Fitting a minibinder to a short-chain dehydrogenase

How can one small protein satisfy greasy side chains, the backbone of a β-strand and scattered charges all at once? This site, on an NAD(P)-dependent dehydrogenase of the short-subunit alcohol dehydrogenase family from Pseudomonadota, presents all three.

Target sequence: MAIIFTSTFVGYSFAFPGTAAYAASKAGLIGLTQALAAEYGPQGVRVNAILPGAVDTEMYRGMNDTAESQTFVTGLHALKRVAKPEEIARSALYLASDDSSFVTGTASLVDGGASITRT

Starting minibinder, 83 residues: GPSPSARFREAEADQRRIVSRAITRRARRRGRRVVVIASRPSGLRGIDELDALHDVAKSVDELVRILDRAQAIDNVLTIVALD

A model of the two together, with the target as the first chain:
């Protein structure tokens, strides 16, 4: 069995003004991931968190409907684009599969390098 | 108007729905059993999601406690891989 929580890079490795409550809540999932991995590891249960960056959805496009806003958000990422939903799905299924059999208790950034890119 | 936290939660809710569909589609193509559990606004779990978990959990009560602890921290997309 493998459990994956979806968190976010916000509150782990990145911050925006005005997101304190959101960031604190998402950061709590990281601690929960570690605790459950330790508790259920002896039973062969792996527990990980995935931390996406910005993802290209209709809501994302609606919230970022100007060229300036889109350039700002894409520019945060080293890859200079937002993720496709399928790219997040592939990373989640890696953590769900035996390809990650020795991976447990982790916070896995899938953020196109946003956490380490200076802008 | 809504706070930045509320805007991020709305965007995340949409992201969770779309990513959940992509996960389910890819898992089906790969012949993998995956249960995707998303929080509902009312906090109630879907009966179909609970039935799927009953088939694989060593203890249903144990898995429900795990999901309840995650729910108490935040509204999350939880992915449970089976087999």
């Amino acid at each position: 069995m493998a459990i994956i929580f979806t968190s976010t890079f916000v509150g782990y490795s990145f911050a925006f003004p005005g997101t304190a409550a959101y960031a604190a809540s998402k950061a709590g999932l990281i601690g929960l991931t570690q605790a459950l991995a330790a508790e259920y590891g002896p039973q062969g249960v792996r527990v990980n968190a995935i931390l996406p960056g910005a993802v290209d959805t209709e809501m994302y496009r609606g919230m970022n409907d100007t060229a300036e806003s889109q350039t700002f958000v894409t520019g945060l990422h080293a890859l200079k684009r937002v993720a496709k939903p399928e790219e997040i799905a592939r990373s989640a299924l890696y953590l769900a599969s035996d390809d990650s059999s020795f991976v447990t208790g982790t916070a896995s950034l899938v953020d196109g390098g946003a956490s380490i890119t200076r802008t | 108007g809504p706070s930045p936290s509320a805007r991020f939660r709305e965007a995340e809710a949409d992201q969770r729905r779309i990513v959940s569909r992509a996960i389910t589609r890819r898992a089906r193509r790969r012949g993998r059993r995956v249960v995707v559990i998303a929080s509902r606004p009312s906090g109630l779990r879907g009966i179909d999601e609970l039935d799927a978990l009953h088939d694989v959990a060593k203890s249903v009560d144990e898995l429900v406690r795990i999901l309840d602890r995650a729910q108490a921290i935040d509204n999350v997309l939880t992915i449970v891989a089976l087999d």

Every structure and binding effect here is computed, not measured. The binder's first helix reaches from target Phe16 and Tyr22 to the target helix bearing Pro85 and Leu93, while its last strand pairs with the target's first. Swaps always refer to the binder, and each mutant is built on, and compared with, the best design so far.

Binder Ile18 rests against target Thr57 and Pro85. What does I18V do? The predicted effect is positive, and the swap is kept. Valine holds both contacts, while binder Ala22 replaces Val19 against target Pro85, so the smaller side chain may let the helix settle differently.

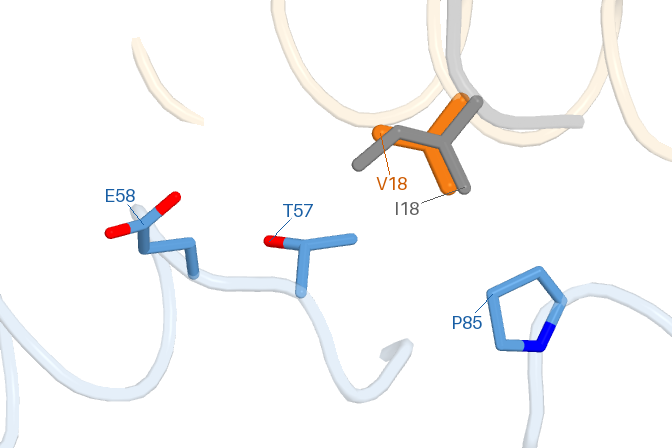
I18V beside target Thr57 and Pro85, with the old side chain gray, the new one orange and target residues blue. In every panel, a dashed line is a polar contact in that particular model; the text counts only contacts that most of the models share.

What follows from A70N and A81F, where the first alanine touches target Phe5 and the second pairs with target Ala2 and touches Ala96? A predicted loss. Asparagine finds no lasting partner, phenylalanine loses the backbone pairing, and binder Ile66 leaves its hydrophobic contacts. Either larger residue could be responsible.

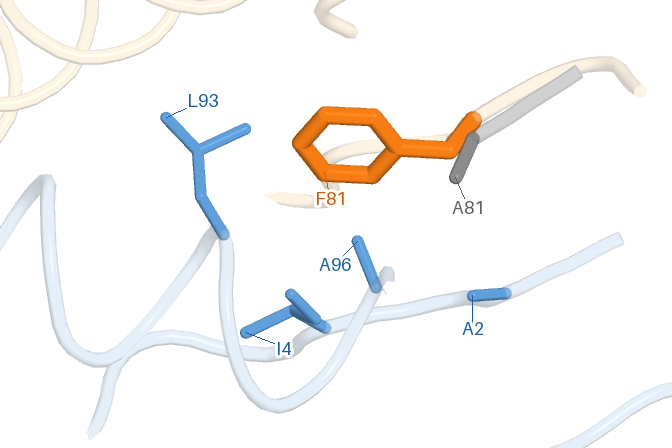
A81F with target Ala2, Ile4, Leu93 and Ala96.

Binder Arg32 grazes target Ser97, and binder Ile79 pairs with target Ile4. How do R32F and I79V fare? They bring a predicted gain, and both are carried forward. Phenylalanine covers target Leu93 and Ala96, a plausible hydrophobic benefit, while valine only brushes target Ile4 and Thr6. The strand now pairs differently, with binder Val80 opposite those two residues, so neither swap can claim the credit alone.

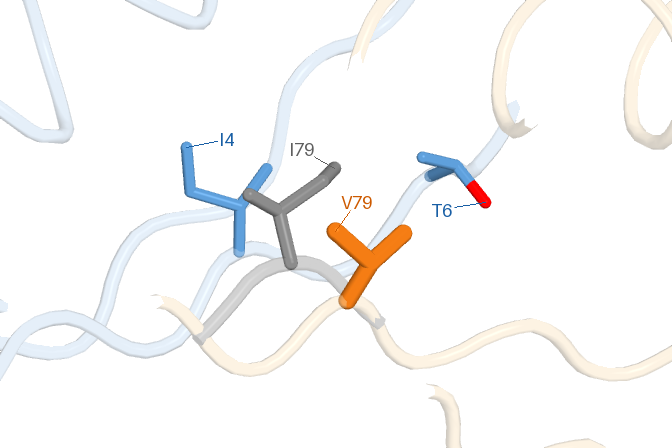
I79V with target Ile4 and Thr6.

Binder Phe8 nestles among target Val10, Phe16, Thr19 and Tyr22, and binder Val60 meets target Leu36. What if F8Y and V60T give each a hydroxyl? The predicted loss is large. Tyrosine drops the Val10 contact and threonine has no stable contact, suggesting that one or both sites dislike added polarity.

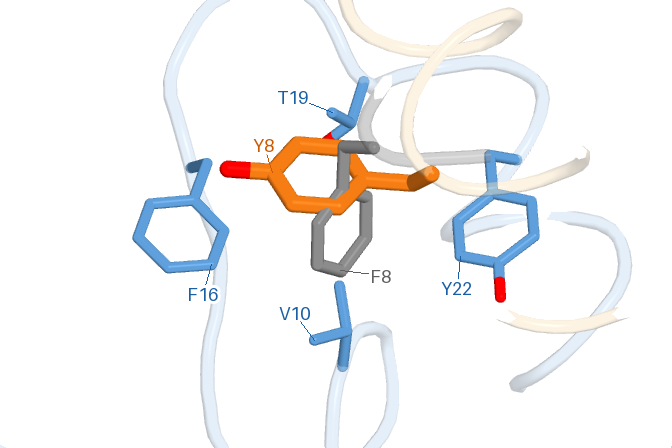
F8Y among target Val10, Phe16, Thr19 and Tyr22.

And if F8Y comes with V76Y, replacing a valine that touches target Met1 and pairs with Ala2? The predicted effect is strongly negative. Binder Tyr8 again misses target Val10, and binder Tyr76 moves to target Phe5 and Leu29, implying a rearranged strand. F8Y is suspect, though never tested alone.

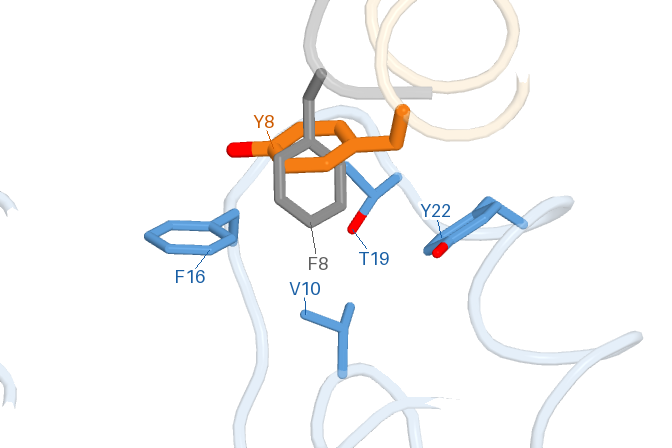
F8Y with target Val10, Phe16, Thr19 and Tyr22.

Binder Asp14 touches target Met59, binder Gln15 hydrogen-bonds to the backbone of target Gly53 and Val55, and binder Val80 lies on target Phe5 within the strand pairing. What comes of D14F, Q15E and V80H? A large predicted loss, with no reliable placement of the binder. Glutamate lacks glutamine's hydrogen-bond donor and histidine may suit the strand poorly, but the causes cannot be separated.

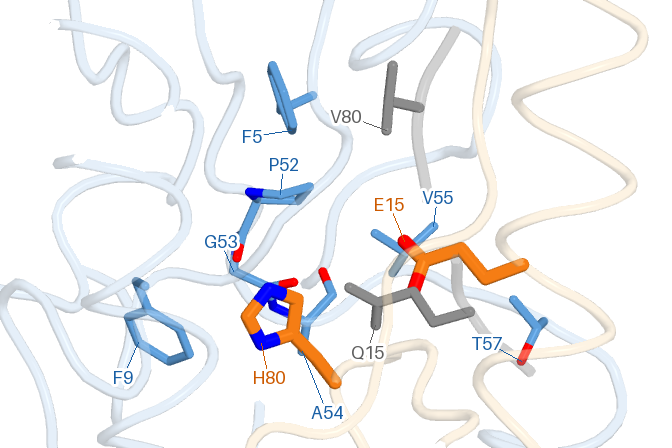
V80H and Q15E overlaid on the earlier pose, with target Phe5, Gly53 and Val55.

Binder Arg45 has no lasting partner, whereas binder Leu82 touches target Leu29 and makes a backbone hydrogen bond to Lys26. How about R45F with L82Y? The predicted effect is sharply negative. Neither aromatic ring engages the target, and losing the leucine's anchorage is the likelier cause.

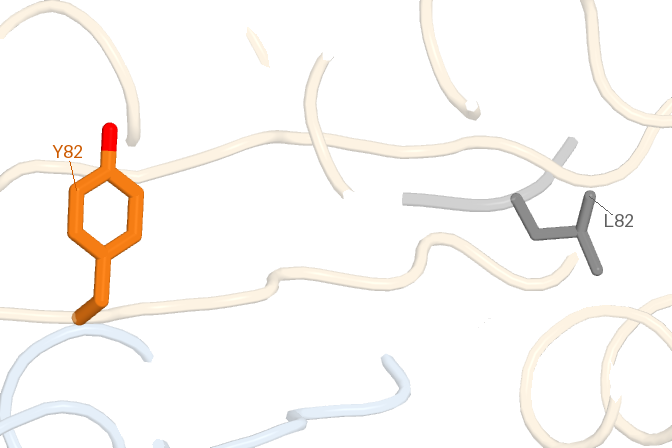
L82Y, with the old binder overlaid on the new pose.

Binder Arg16 touches target Thr6 and hydrogen-bonds to Tyr22, but sits near the like charge of Lys26. What happens when R16H joins A22K, at the alanine on target Pro85? A large predicted loss results. Histidine merely skims Thr6 and Lys26; lysine reaches target Pro85 and Glu86, but binder Arg25 loses its salt bridge to Glu86. Lost contacts may outweigh any relief from repulsion.

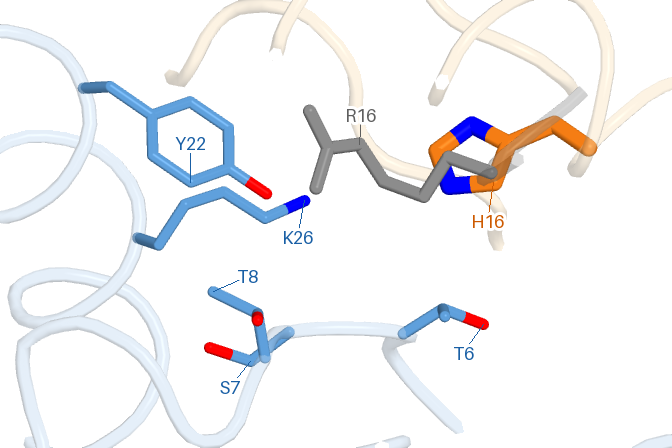
R16H with target Thr6, Tyr22 and Lys26.

Binder Glu49 touches target Ala21 and hydrogen-bonds to the Tyr22 backbone. What do E49I and V60A do, the latter trimming the valine on target Leu36? Their predicted effect is negative. Neither replacement stays in touch with the target, and either lapse could explain it.

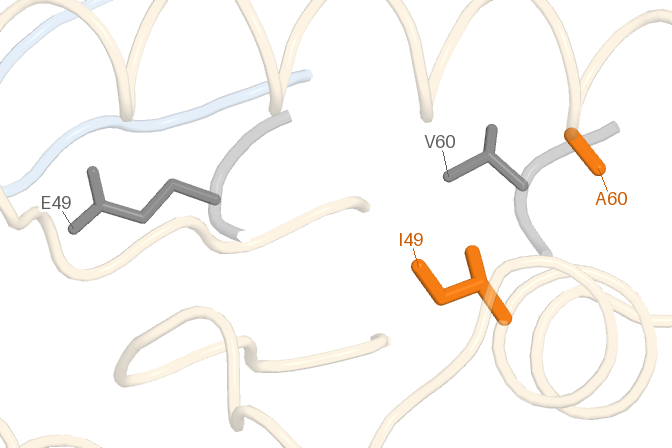
E49I and V60A, with the old binder overlaid on the new pose.

What about A22Y and V56A, whose original residues lie on target Pro85 and Phe5, respectively? This mutant shows a large predicted loss. Tyrosine touches target Pro85 and Glu86, alanine lets go of Phe5, and the binder shifts. As with lysine, bulk at binder position 22 may displace the helix.

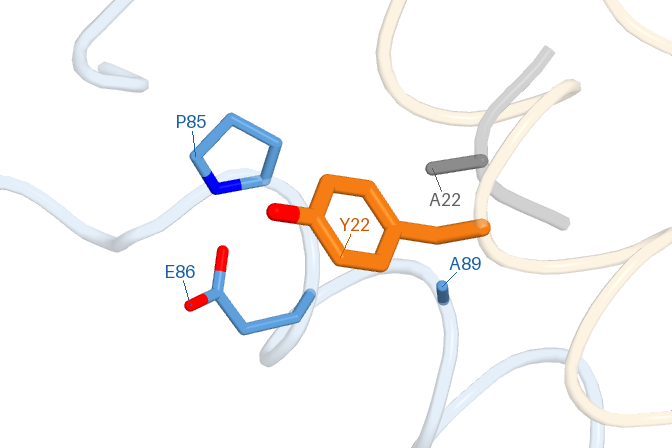
A22Y with target Pro85, Glu86 and Ala89.

Binder Glu12 hydrogen-bonds to target Thr8 and Tyr22, and binder Arg25 bridges to target Glu86. Where do E12L and R25K lead? The prediction is essentially unchanged, and neither is kept. Lysine forms no bridge, but leucine lies against target Val10 and Tyr22, perhaps offsetting the lost polar bonds.

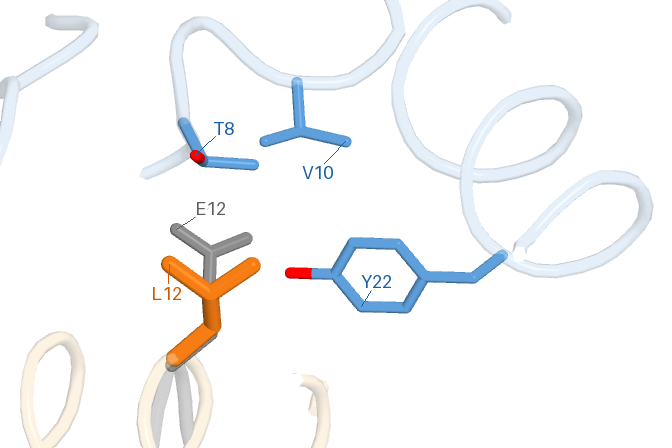
E12L with target Thr8, Val10 and Tyr22.

Binder Val80 pairs with target Ile4 and Thr6 and leans on Phe5. What does V80T do alone? The predicted loss is large, and the binder cannot be placed with confidence. Threonine has nearly valine's shape, which points to the cost of putting a hydroxyl in a hydrophobic contact.

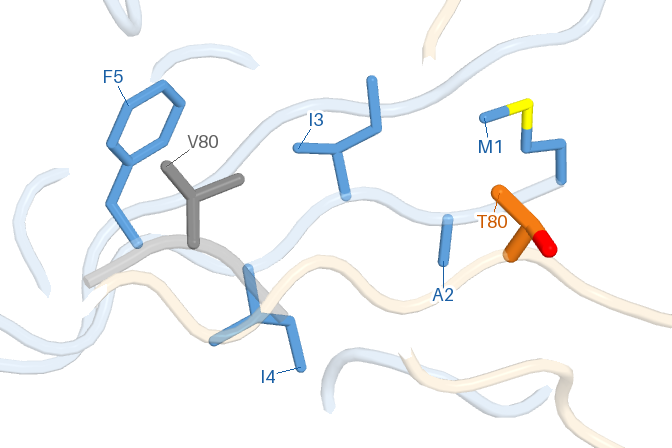
V80T overlaid on the earlier pose, with target Ile3, Ile4 and Phe5.

Binder Ile23 covers target Ala89 and Ala92. What if I23V accompanies E49R and L82I, at the residues touching target Ala21 and Leu29? The predicted effect is negative. Valine reaches only Ala89 and the other two disengage, so all three may contribute.

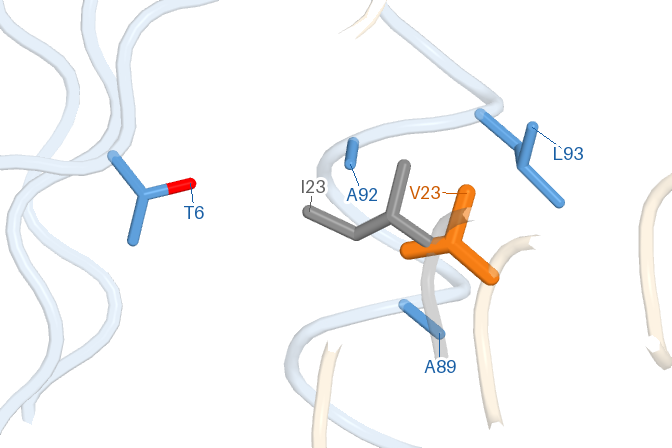
I23V with target Ala89, Ala92 and Leu93.

Binder Val18 touches target Thr57 and Pro85, binder Phe32 covers target Leu93 and Ala96, and binder Asp68 grazes target Gln43. How do V18I, F32R and D68R fare? They give a large predicted loss. Isoleucine keeps its partners, binder Arg32 turns to target Ser97, and binder Arg68 finds none. Binder Ala22, Arg25 and Ala27 lose contacts too, suggesting a less well seated helix.

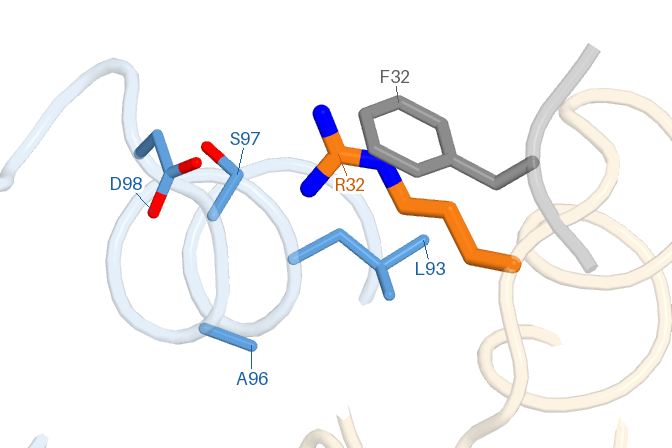
F32R with target Leu93, Ala96 and Ser97, the old binder overlaid on the new pose.

Binder Thr78 pairs with target Ala2 and Ile4 and touches Ile3. What comes of T78V with D68S, at the aspartate near target Gln43? A predicted gain makes this the best design so far. Serine hydrogen-bonds to Gln43, while valine keeps the pairing and adds target Met1. Either the new bond or the greasier strand could explain it.

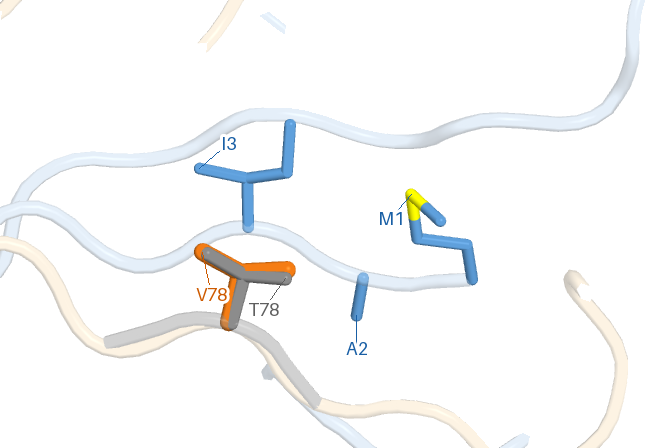
T78V with target Met1, Ala2 and Ile3.

What follows from Q15L, V76F and V80Y, replacing the glutamine bonded to target Gly53 and Val55 and the valines on target Met1 and Phe5? The predicted effect is strongly negative, and no trustworthy arrangement emerges. Leucine cannot make those side-chain hydrogen bonds, and the rings may crowd the strand.

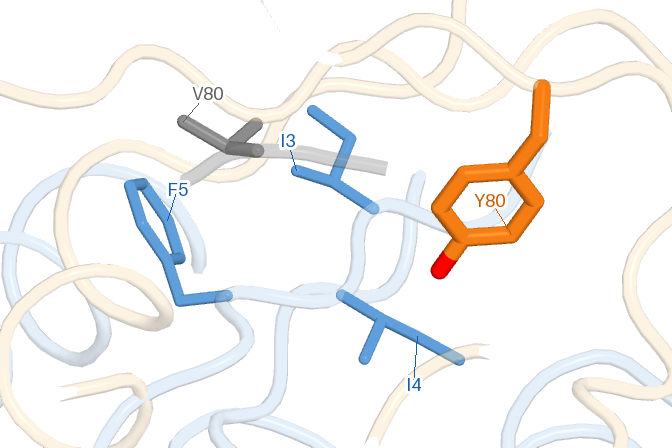
V80Y overlaid on the earlier pose, with target Ile3, Ile4 and Phe5.

Binder Val18 still touches target Thr57 and Pro85, and binder Ser68 bonds to target Gln43. What do the reversions V18I and S68D bring? A large predicted loss. Isoleucine keeps both contacts, but aspartate loses the bond. That suggests a role for serine without isolating it.

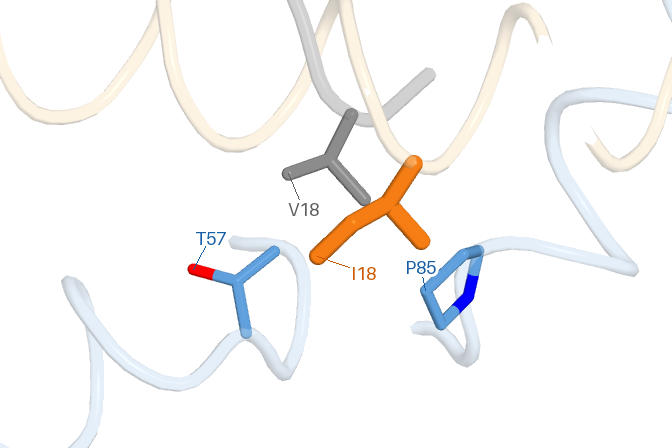
V18I with target Thr57 and Pro85.

What if F32N replaces the ring on target Leu93 and Ala96 while V80I enlarges the valine on target Phe5? The predicted effect is neutral, and the mutant is set aside. Asparagine disengages, whereas isoleucine preserves the pairing and also reaches target Ile3. The swaps may cancel, or both may matter little.

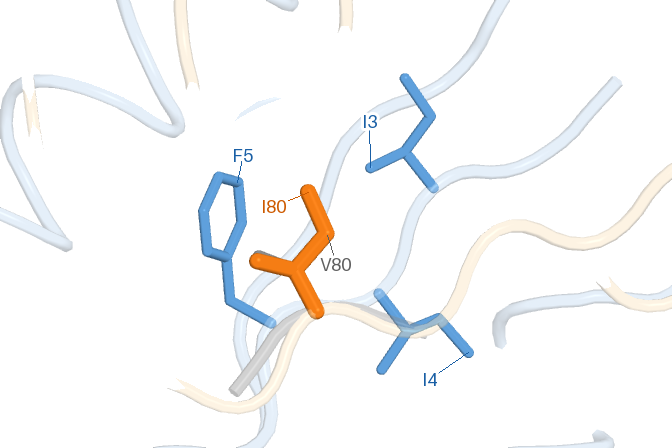
V80I with target Ile3, Ile4 and Phe5.

Binder Arg28 and Asp55 have no persistent target partners. How do R28L and D55Y fare with V18I, at the valine on target Thr57 and Pro85? The predicted gain is large, and all three are kept. Isoleucine has the same partners, and neither leucine nor tyrosine engages the target. Binder Gln71 newly meets target Met1 and Tyr40, hinting at an indirect effect, but contacts at the swapped positions do not explain the result.

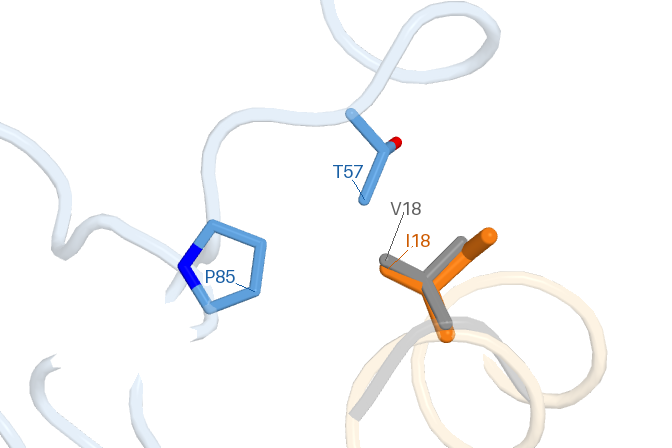
V18I beside target Thr57 and Pro85.

That mutant is the best overall, a large predicted gain over the start. It carries R28L, R32F, D55Y, D68S, T78V and I79V, with binder Ile18 restored.

Final sequence: GPSPSARFREAEADQRRIVSRAITRRALRRGFRVVVIASRPSGLRGIDELDALHYVAKSVDELVRILSRAQAIDNVLVVVALD

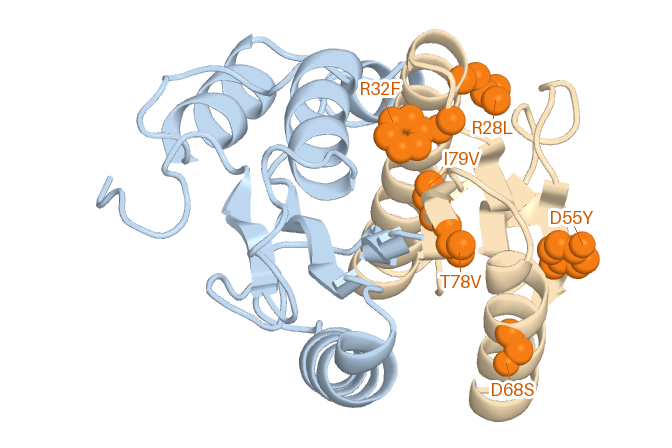
The final complex, with the target pale blue, the binder pale orange and side chains that differ from the start as orange spheres.

The predictions favor a binder strand that pairs with target Ala2, Ile4 and Thr6 and offers compact hydrophobic side chains at binder positions 76, 78 and 80. The evidence is clearest at 80, where valine serves, isoleucine appears tolerated and threonine alone causes a large predicted loss. Just beyond, binder Leu82 holds target Leu29.

Along the binder's first helix, they favor Phe8 in the target's aromatic patch, Gln15 and Arg16 for hydrogen bonds, a small Ala22 and a full-length Ile23. The choice between valine and isoleucine at 18 seems to depend on context. Elsewhere on the binder, Val60 supplies hydrophobic contact, and Phe32 and Ser68 accompany predicted gains without being shown to be essential.

Most of these preferences rest on combined swaps. With that caution, the predictions argue against polar or aromatic residues at binder position 80, a hydroxyl at 8, bulk at 22, and giving up the contacts made at 15, 16, 60 and 82.